Student: A phenylalanine sits on a helix at this site, among acidic side chains. How does a 72-residue minibinder fit around it?

The target is Regulator of nucleoside diphosphate kinase, from Sphaerotilaceae: MEVLAQERLLTGLDHARLSSLLFKPRFAASLPAGLAETARELLDFARVVDATQVDPDIVTMRSRVIVERPGIGEINLCLVYPSEADPDSGCISVLTPLGLSLLGARVGQVITWTGPDQREHSAKVLRMVYQPESAGDYAV

The starting binder is: MPLGVSPEEFLRRMARAVREGRRISREAFRDLAWIFVKIGKPEYRLRVIRIYKGMNKRDKKLFLKLLRELKR

In silico complex, binder last:
Amino acid sequence: MEVLAQERLLTGLDHARLSSLLFKPRFAASLPAGLAETARELLDFARVVDATQVDPDIVTMRSRVIVERPGIGEINLCLVYPSEADPDSGCISVLTPLGLSLLGARVGQVITWTGPDQREHSAKVLRMVYQPESAGDYAV
Amino acid sequence: MPLGVSPEEFLRRMARAVREGRRISREAFRDLAWIFVKIGKPEYRLRVIRIYKGMNKRDKKLFLKLLRELKR
Repeated sequence: MEVLAQERLLTGLDHARLSSLLFKPRFAASLPAGLAETARELLDFARVVDATQVDPDIVTMRSRVIVERPGIGEINLCLVYPSEADPDSGCISVLTPLGLSLLGARVGQVITWTGPDQREHSAKVLRMVYQPESAGDYAV
Repeated sequence: MPLGVSPEEFLRRMARAVREGRRISREAFRDLAWIFVKIGKPEYRLRVIRIYKGMNKRDKKLFLKLLRELKR
């Protein structure tokens, strides 16, 4: 439940798409306990910015970032919608504890989440590899 | 929604009321939401979030409803 520890900045498109998905009651009910509520709180309190104005250091949907995990090292991750998840390529669903902790985070931030083992995990967002908005890819 | 006091003073009073478990009027929740949405300064938004996290479950649900209504 650390998604509210800092202000999250989301583009209007990302906010709208995620809101639309969570509005579907059957989809929301299919998520692990508490996850839909956590995602809705993130959306309720997020600052929505224009995609042309978003800071290039902010993790947006379909961004690829390098994170540093204590004891593990650097991991390359891409933040995607659930239907696009592919762990082998590092594409994680935004509707997971890790994914929600990453969405709207800034490079340099430490993110935390509860893993499936019920333990708290953390990572530092080291650098942005690809942010669609800074590359001019506003239609992804 | 006019506040009658400065946003800084209102936020201080709201934080105390929530911390002390005092009953909070619907109007006060609307003013809190108004600060978050309409004034929108980053420091004010963070203070509203901190106040929200201190609310009991019933008050959280009411506040989120009012916040969503204000945002349309």

Tutor: That is the target's Phe45, and the binder's second, third and fourth helices all touch it. The structures here are computed, and each effect on binding is a judgment drawn from a modelled interface, not a measurement. We compare each mutant with the reference, the best binder so far.

Student: What's the likely effect of Arg45Ser in the binder?

Tutor: Likely a large loss in binding. The binder's Arg45 forms a salt bridge with the target's Glu7 and hydrogen-bonds to the backbone of its Phe45 and Ala46. With serine, no reliable pose emerges, perhaps because it is too short to span that surface.

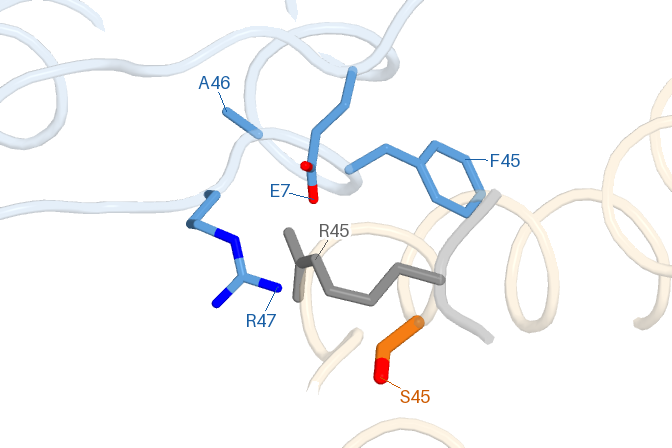
Arg45Ser overlaid on the earlier pose near target Glu7, Phe45, Ala46 and Arg47, with the old side chain gray, the new one orange and target residues blue. Here and below, any dashes link polar atoms that lie close in one sampled model; a bond that most other predictions lack is treated as absent in the text.

Student: Say we engineered in Ile49Val and Leu64Arg. Gain, loss, or no real change?

Tutor: A predicted gain, so this becomes the reference. Valine keeps isoleucine's contacts with target Leu4 and Phe45. Arginine, like leucine, lies against target Asp44 and Phe45, but also reaches Glu41 and forms salt bridges with Glu37 and Asp44. Charge pairing is a plausible cause, though this mutant cannot separate the changes.

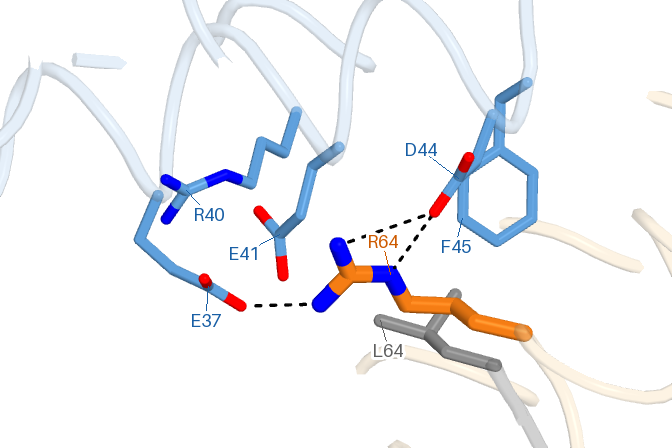
Leu64Arg beside target Glu37, Glu41, Asp44 and Phe45.

Student: Is the Arg68Met mutant worse at binding than the reference?

Tutor: Yes, it is predicted to be worse. Arg68, on the binder's fourth helix, pairs with the target's Asp44. Methionine is long but uncharged and only grazes that residue, suggesting that the charge matters.

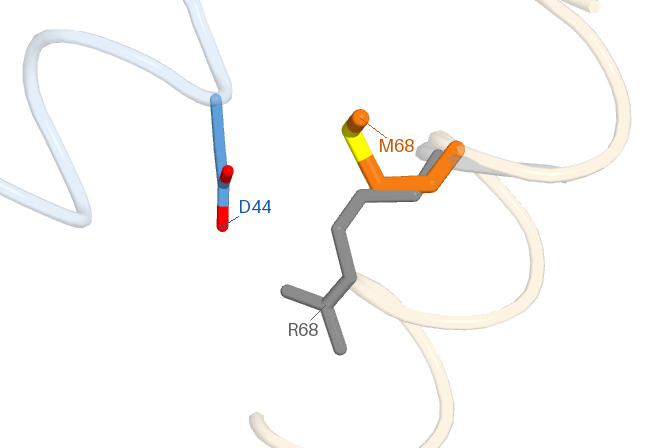
Arg68Met beside target Asp44.

Student: What should we expect from Arg64Lys?

Tutor: Likely a loss in binding. Lysine keeps the charge but drops the salt bridges to target Glu37 and Asp44, just brushing Glu41 and Asp44. Arginine's longer reach and broad tip may be needed to join the separated acids.

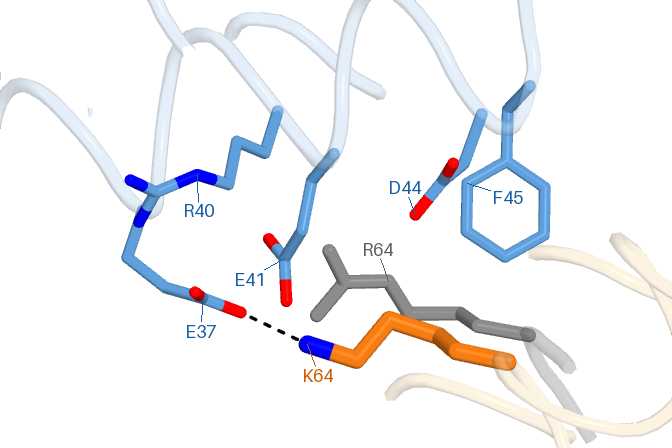
Arg64Lys near target Glu37, Glu41 and Asp44.

Student: Suppose we put in Lys71Tyr. Gain, loss, or neither?

Tutor: No real change is predicted, and we keep lysine. Both residues hydrogen-bond to the backbone of the target's Asp44, so this spot near the binder's end appears tolerant.

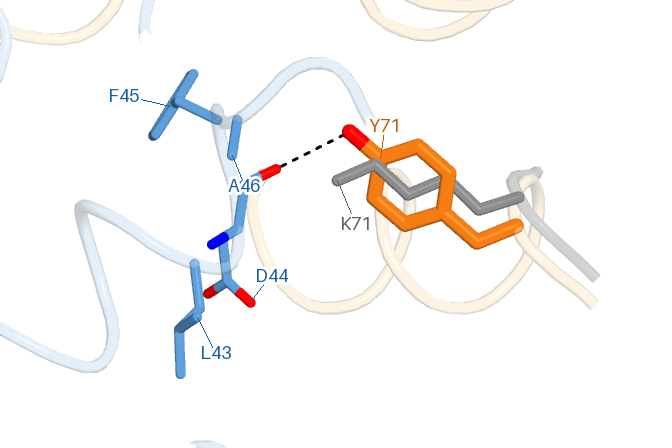
Lys71Tyr near target Leu43, Asp44 and Ala46.

Student: Does Arg64His bind worse than the reference?

Tutor: Yes, far worse in the prediction, with no dependable pose. Histidine is shorter and mostly neutral, so it probably cannot replace arginine's bridges to target Glu37 and Asp44.

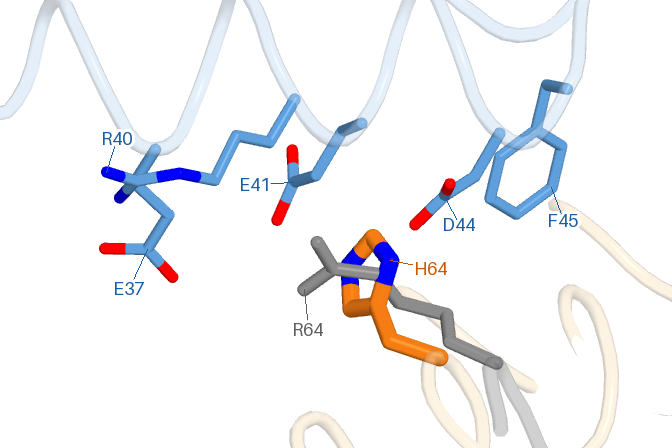
Arg64His with target Glu37, Glu41 and Asp44.

Student: What's the likely effect of Arg45Trp?

Tutor: Likely a gain, and it becomes the reference. The binder gives up its salt bridge to target Glu7, but also removes a positive charge from beside target Arg47. Tryptophan rests against the target's Leu4, Gln6 and Glu7. Broad contact and relief from repulsion may together outweigh the lost bridge.

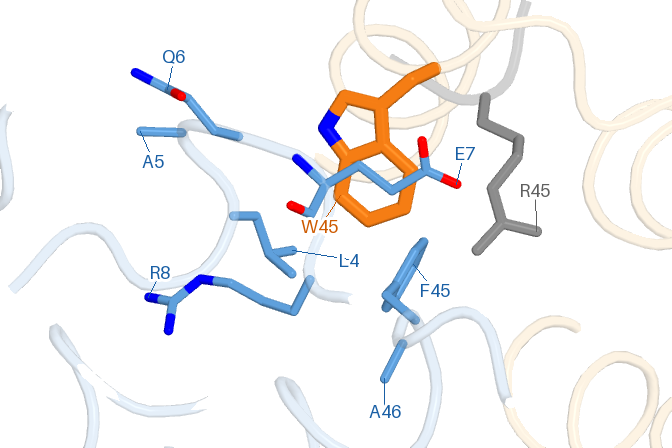
Arg45Trp beside target Leu4, Gln6 and Glu7.

Student: Say we introduced Val49Arg. Which way does binding go?

Tutor: Toward a large predicted loss. Valine, on the binder's third helix, touches target Leu4 and Phe45. Arginine stays against Leu4 and hydrogen-bonds to its backbone, but loses Phe45. This greasy spot seems to suit a compact nonpolar residue.

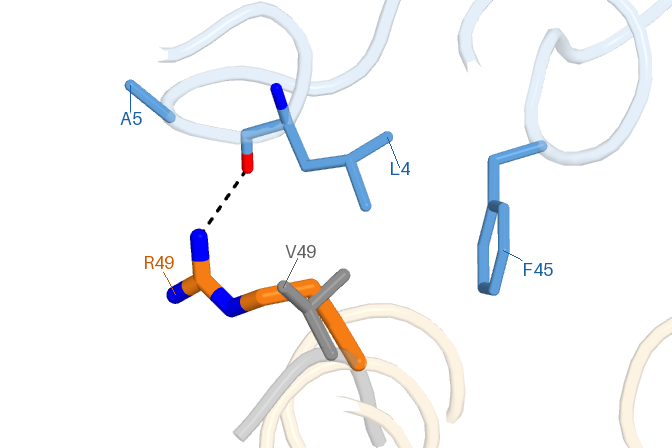
Val49Arg near target Leu4 and Phe45.

Student: Is a mutant with Trp45Arg and Tyr52Val worse than the reference?

Tutor: Yes, it is expected to be far worse, and its pose is uncertain. The tryptophan is gone, as is the tyrosine that lay against target Leu4, Glu41 and Phe45 and hydrogen-bonded to Glu41. Earlier binders held a pose with Arg45, which casts suspicion on the small valine, although it is not tested alone.

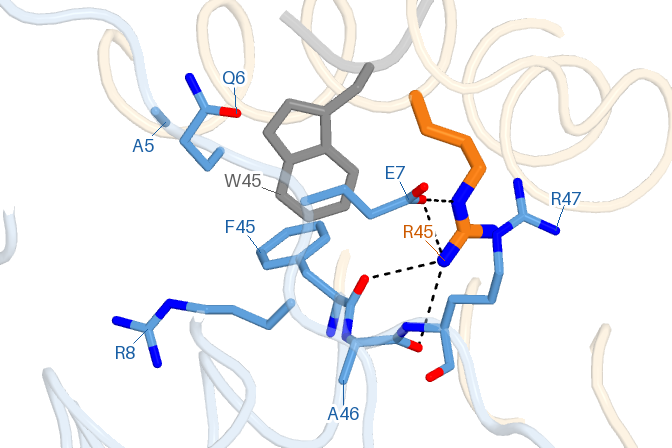
Trp45Arg with target Gln6, Glu7 and Arg47.

Student: What are Phe36Leu and Trp45Asn likely to do together?

Tutor: Likely a large loss. Leucine still meets the target's Phe45, as phenylalanine did. Asparagine only skims target Glu7, abandoning tryptophan's contacts with Leu4 and Gln6. That lost coverage looks the likelier cause, but either change could contribute.

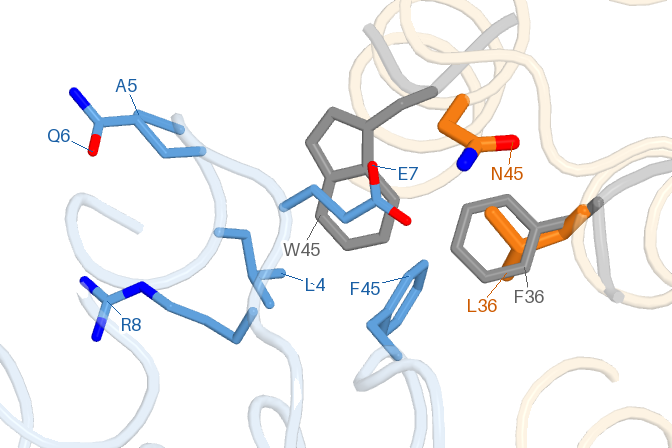
Trp45Asn and Phe36Leu near target Leu4, Gln6, Glu7 and Phe45.

Student: Say we engineered in Pro42Ser. Gain, loss, or no real change?

Tutor: A large predicted gain, and we carry it forward. Proline, early in the binder's third helix, has no lasting contact with the target, whereas serine hydrogen-bonds to its Glu7. The backbones of binder Phe36 and Gly40 also gain hydrogen bonds to target Arg47. Removing the rigid proline may let the neighboring loop settle there.

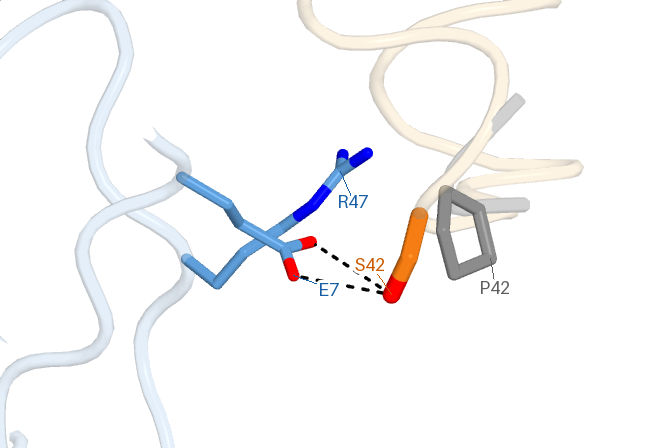
Pro42Ser near target Glu7 and Arg47.

Student: Is Phe36Asp worse than this reference?

Tutor: Yes, far worse by prediction. Phenylalanine, on the binder's second helix, lies against target Phe45 and Arg47. Aspartate forms a salt bridge with Arg47, but loses the nonpolar contact and puts negative charge near target Glu7. Binder Gly40, Lys41 and Ser42 also lose their hydrogen bonds to the target, so the bridge seems a poor trade.

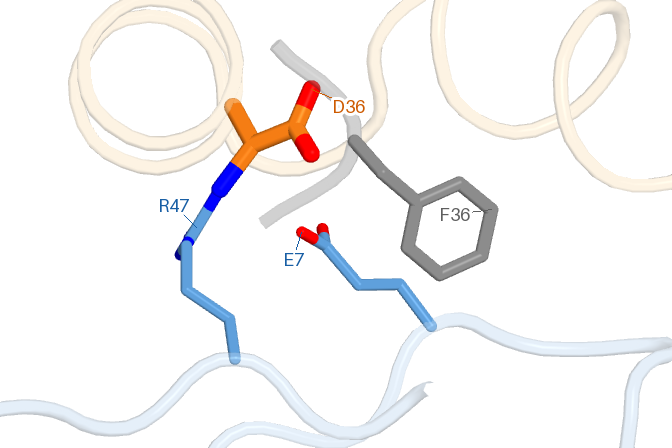
Phe36Asp near target Glu7 and Arg47, with the old binder overlaid on the new pose.

Student: What's the likely effect of Lys41Glu?

Tutor: Likely a large loss. This binder loop residue hydrogen-bonds to target Arg47 through its backbone. Glutamate might seem a natural partner for arginine, yet it hardly reaches it, and binder Phe36 loses its hold on Arg47 too. The contacts don't reveal why the loop lets go.

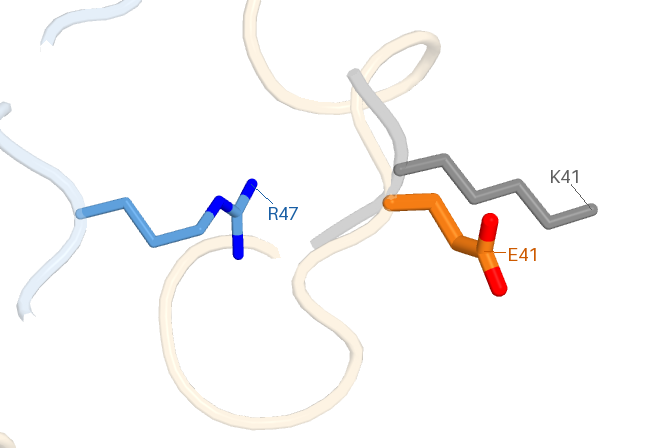
Lys41Glu beside target Arg47.

Student: If we make Arg68Glu, do we gain, lose, or stay level?

Tutor: We lose heavily, in the prediction. The salt bridge to target Asp44 disappears, and glutamate finds no stable contact. Like methionine, it lacks the positive charge, and it is probably repelled as well.

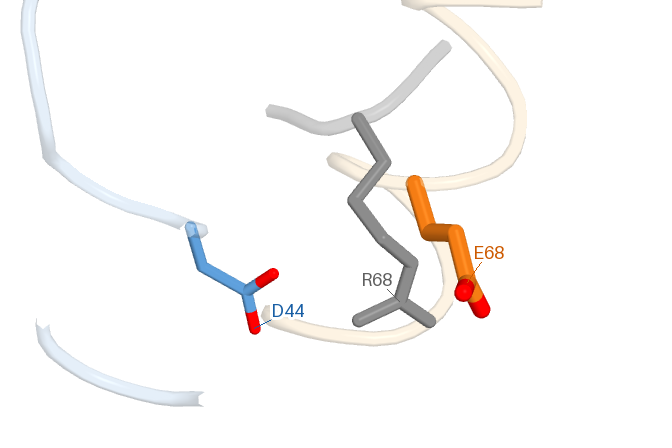
Arg68Glu near target Asp44.

Student: Does combining Tyr52Phe and Arg64Gln give a worse binder?

Tutor: Yes, a much worse one is predicted. Phenylalanine keeps the ring contacts with target Leu4, Glu41 and Phe45, but has no hydroxyl to bond with Glu41. Glutamine hydrogen-bonds to target Asp44 in place of arginine's salt bridges to Glu37 and Asp44. Both weaken ties to the acidic helix, and we cannot apportion the loss.

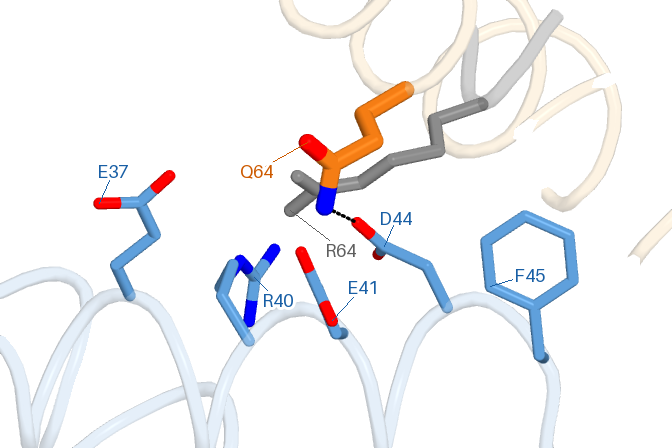
Arg64Gln near target Glu37, Glu41 and Asp44.

Student: What should Arg64Leu do on its own?

Tutor: Likely cause a large loss. The original leucine touches target Asp44 and Phe45 but cannot form arginine's salt bridges. This isolates position 64 and supports the idea that arginine drove the earlier gain alongside Ile49Val.

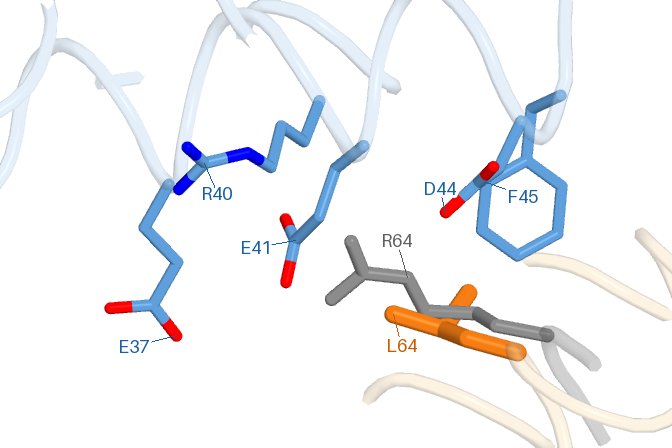
Arg64Leu beside target Glu37, Asp44 and Phe45.

Student: Say we engineered in Tyr52Trp and Phe63Tyr. Gain, loss, or no real change?

Tutor: A large predicted loss, with no trustworthy pose. Both original rings touch the target's Phe45, and both replacements are bigger. Crowding is plausible, but we can't tell which change is responsible.

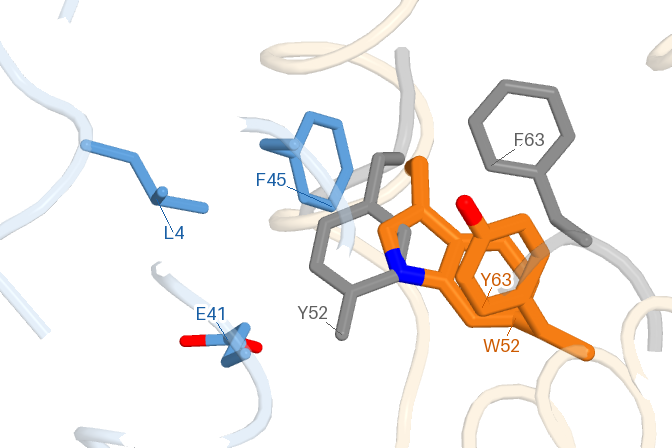
Tyr52Trp and Phe63Tyr overlaid on the earlier pose near target Leu4, Glu41 and Phe45.

Student: Is Trp45Asn alone worse than the reference?

Tutor: Yes, it is predicted to be far worse. In this reference, tryptophan hydrogen-bonds to the backbone of target Leu4 and Gln6, and nestles among those residues, Glu7, Arg8, Phe45, Ala46 and Arg47. Asparagine merely brushes Ala5 and Glu7. As with serine, a small side chain seems unable to fill the space.

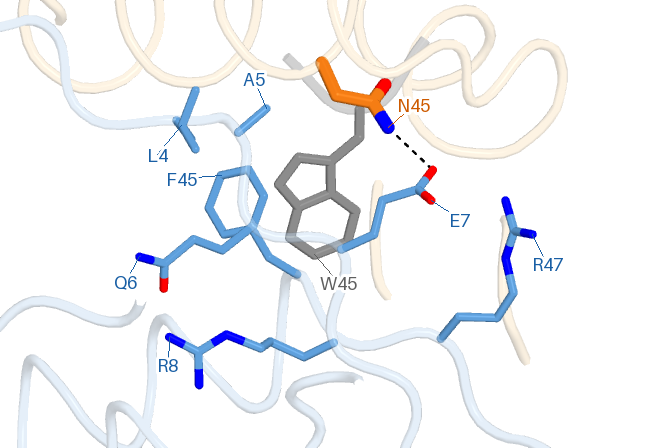
Trp45Asn with target Leu4, Gln6, Glu7, Phe45 and Arg47.

Student: Which design comes out best overall?

Tutor: The one carrying Pro42Ser, Arg45Trp, Ile49Val and Leu64Arg. It is predicted to bind far better than the start, with a confidently modelled interface.

Its sequence is: MPLGVSPEEFLRRMARAVREGRRISREAFRDLAWIFVKIGKSEYWLRVVRIYKGMNKRDKKLFRKLLRELKR

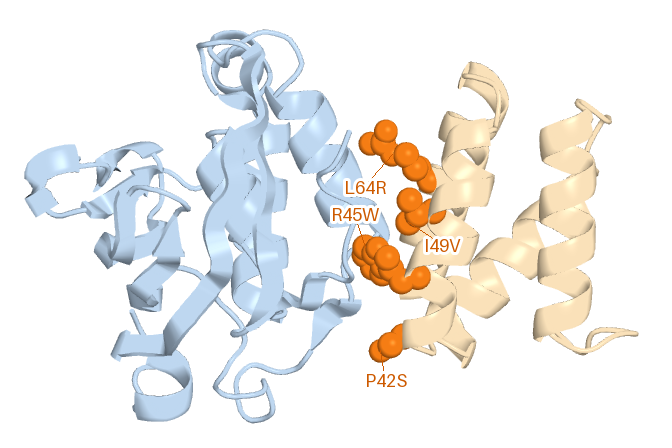
The final complex, with the target pale blue, the binder pale orange and the side chains that differ from the start as orange spheres.

Student: So what does this target want from a binder?

Tutor: The predictions favor surrounding the target's Phe45 with the binder's Phe36, Trp45, Val49, Tyr52, Phe63 and Leu67, with the broad tryptophan also covering the target's N-terminal stretch. They favor arginine at binder positions 64 and 68, both pairing with target Asp44 and the former also with Glu37. Serine at binder position 42 suits target Glu7, while the binder's backbone at 36, 40 and 41 holds target Arg47. Binder position 71 accepts lysine or tyrosine.

They disfavor small side chains at binder position 45, arginine at 49, acids at 36, 41 or 68, and even lysine as a stand-in at 64. Tyr52 and Phe63 look safest left alone, though they were changed only as part of double mutants.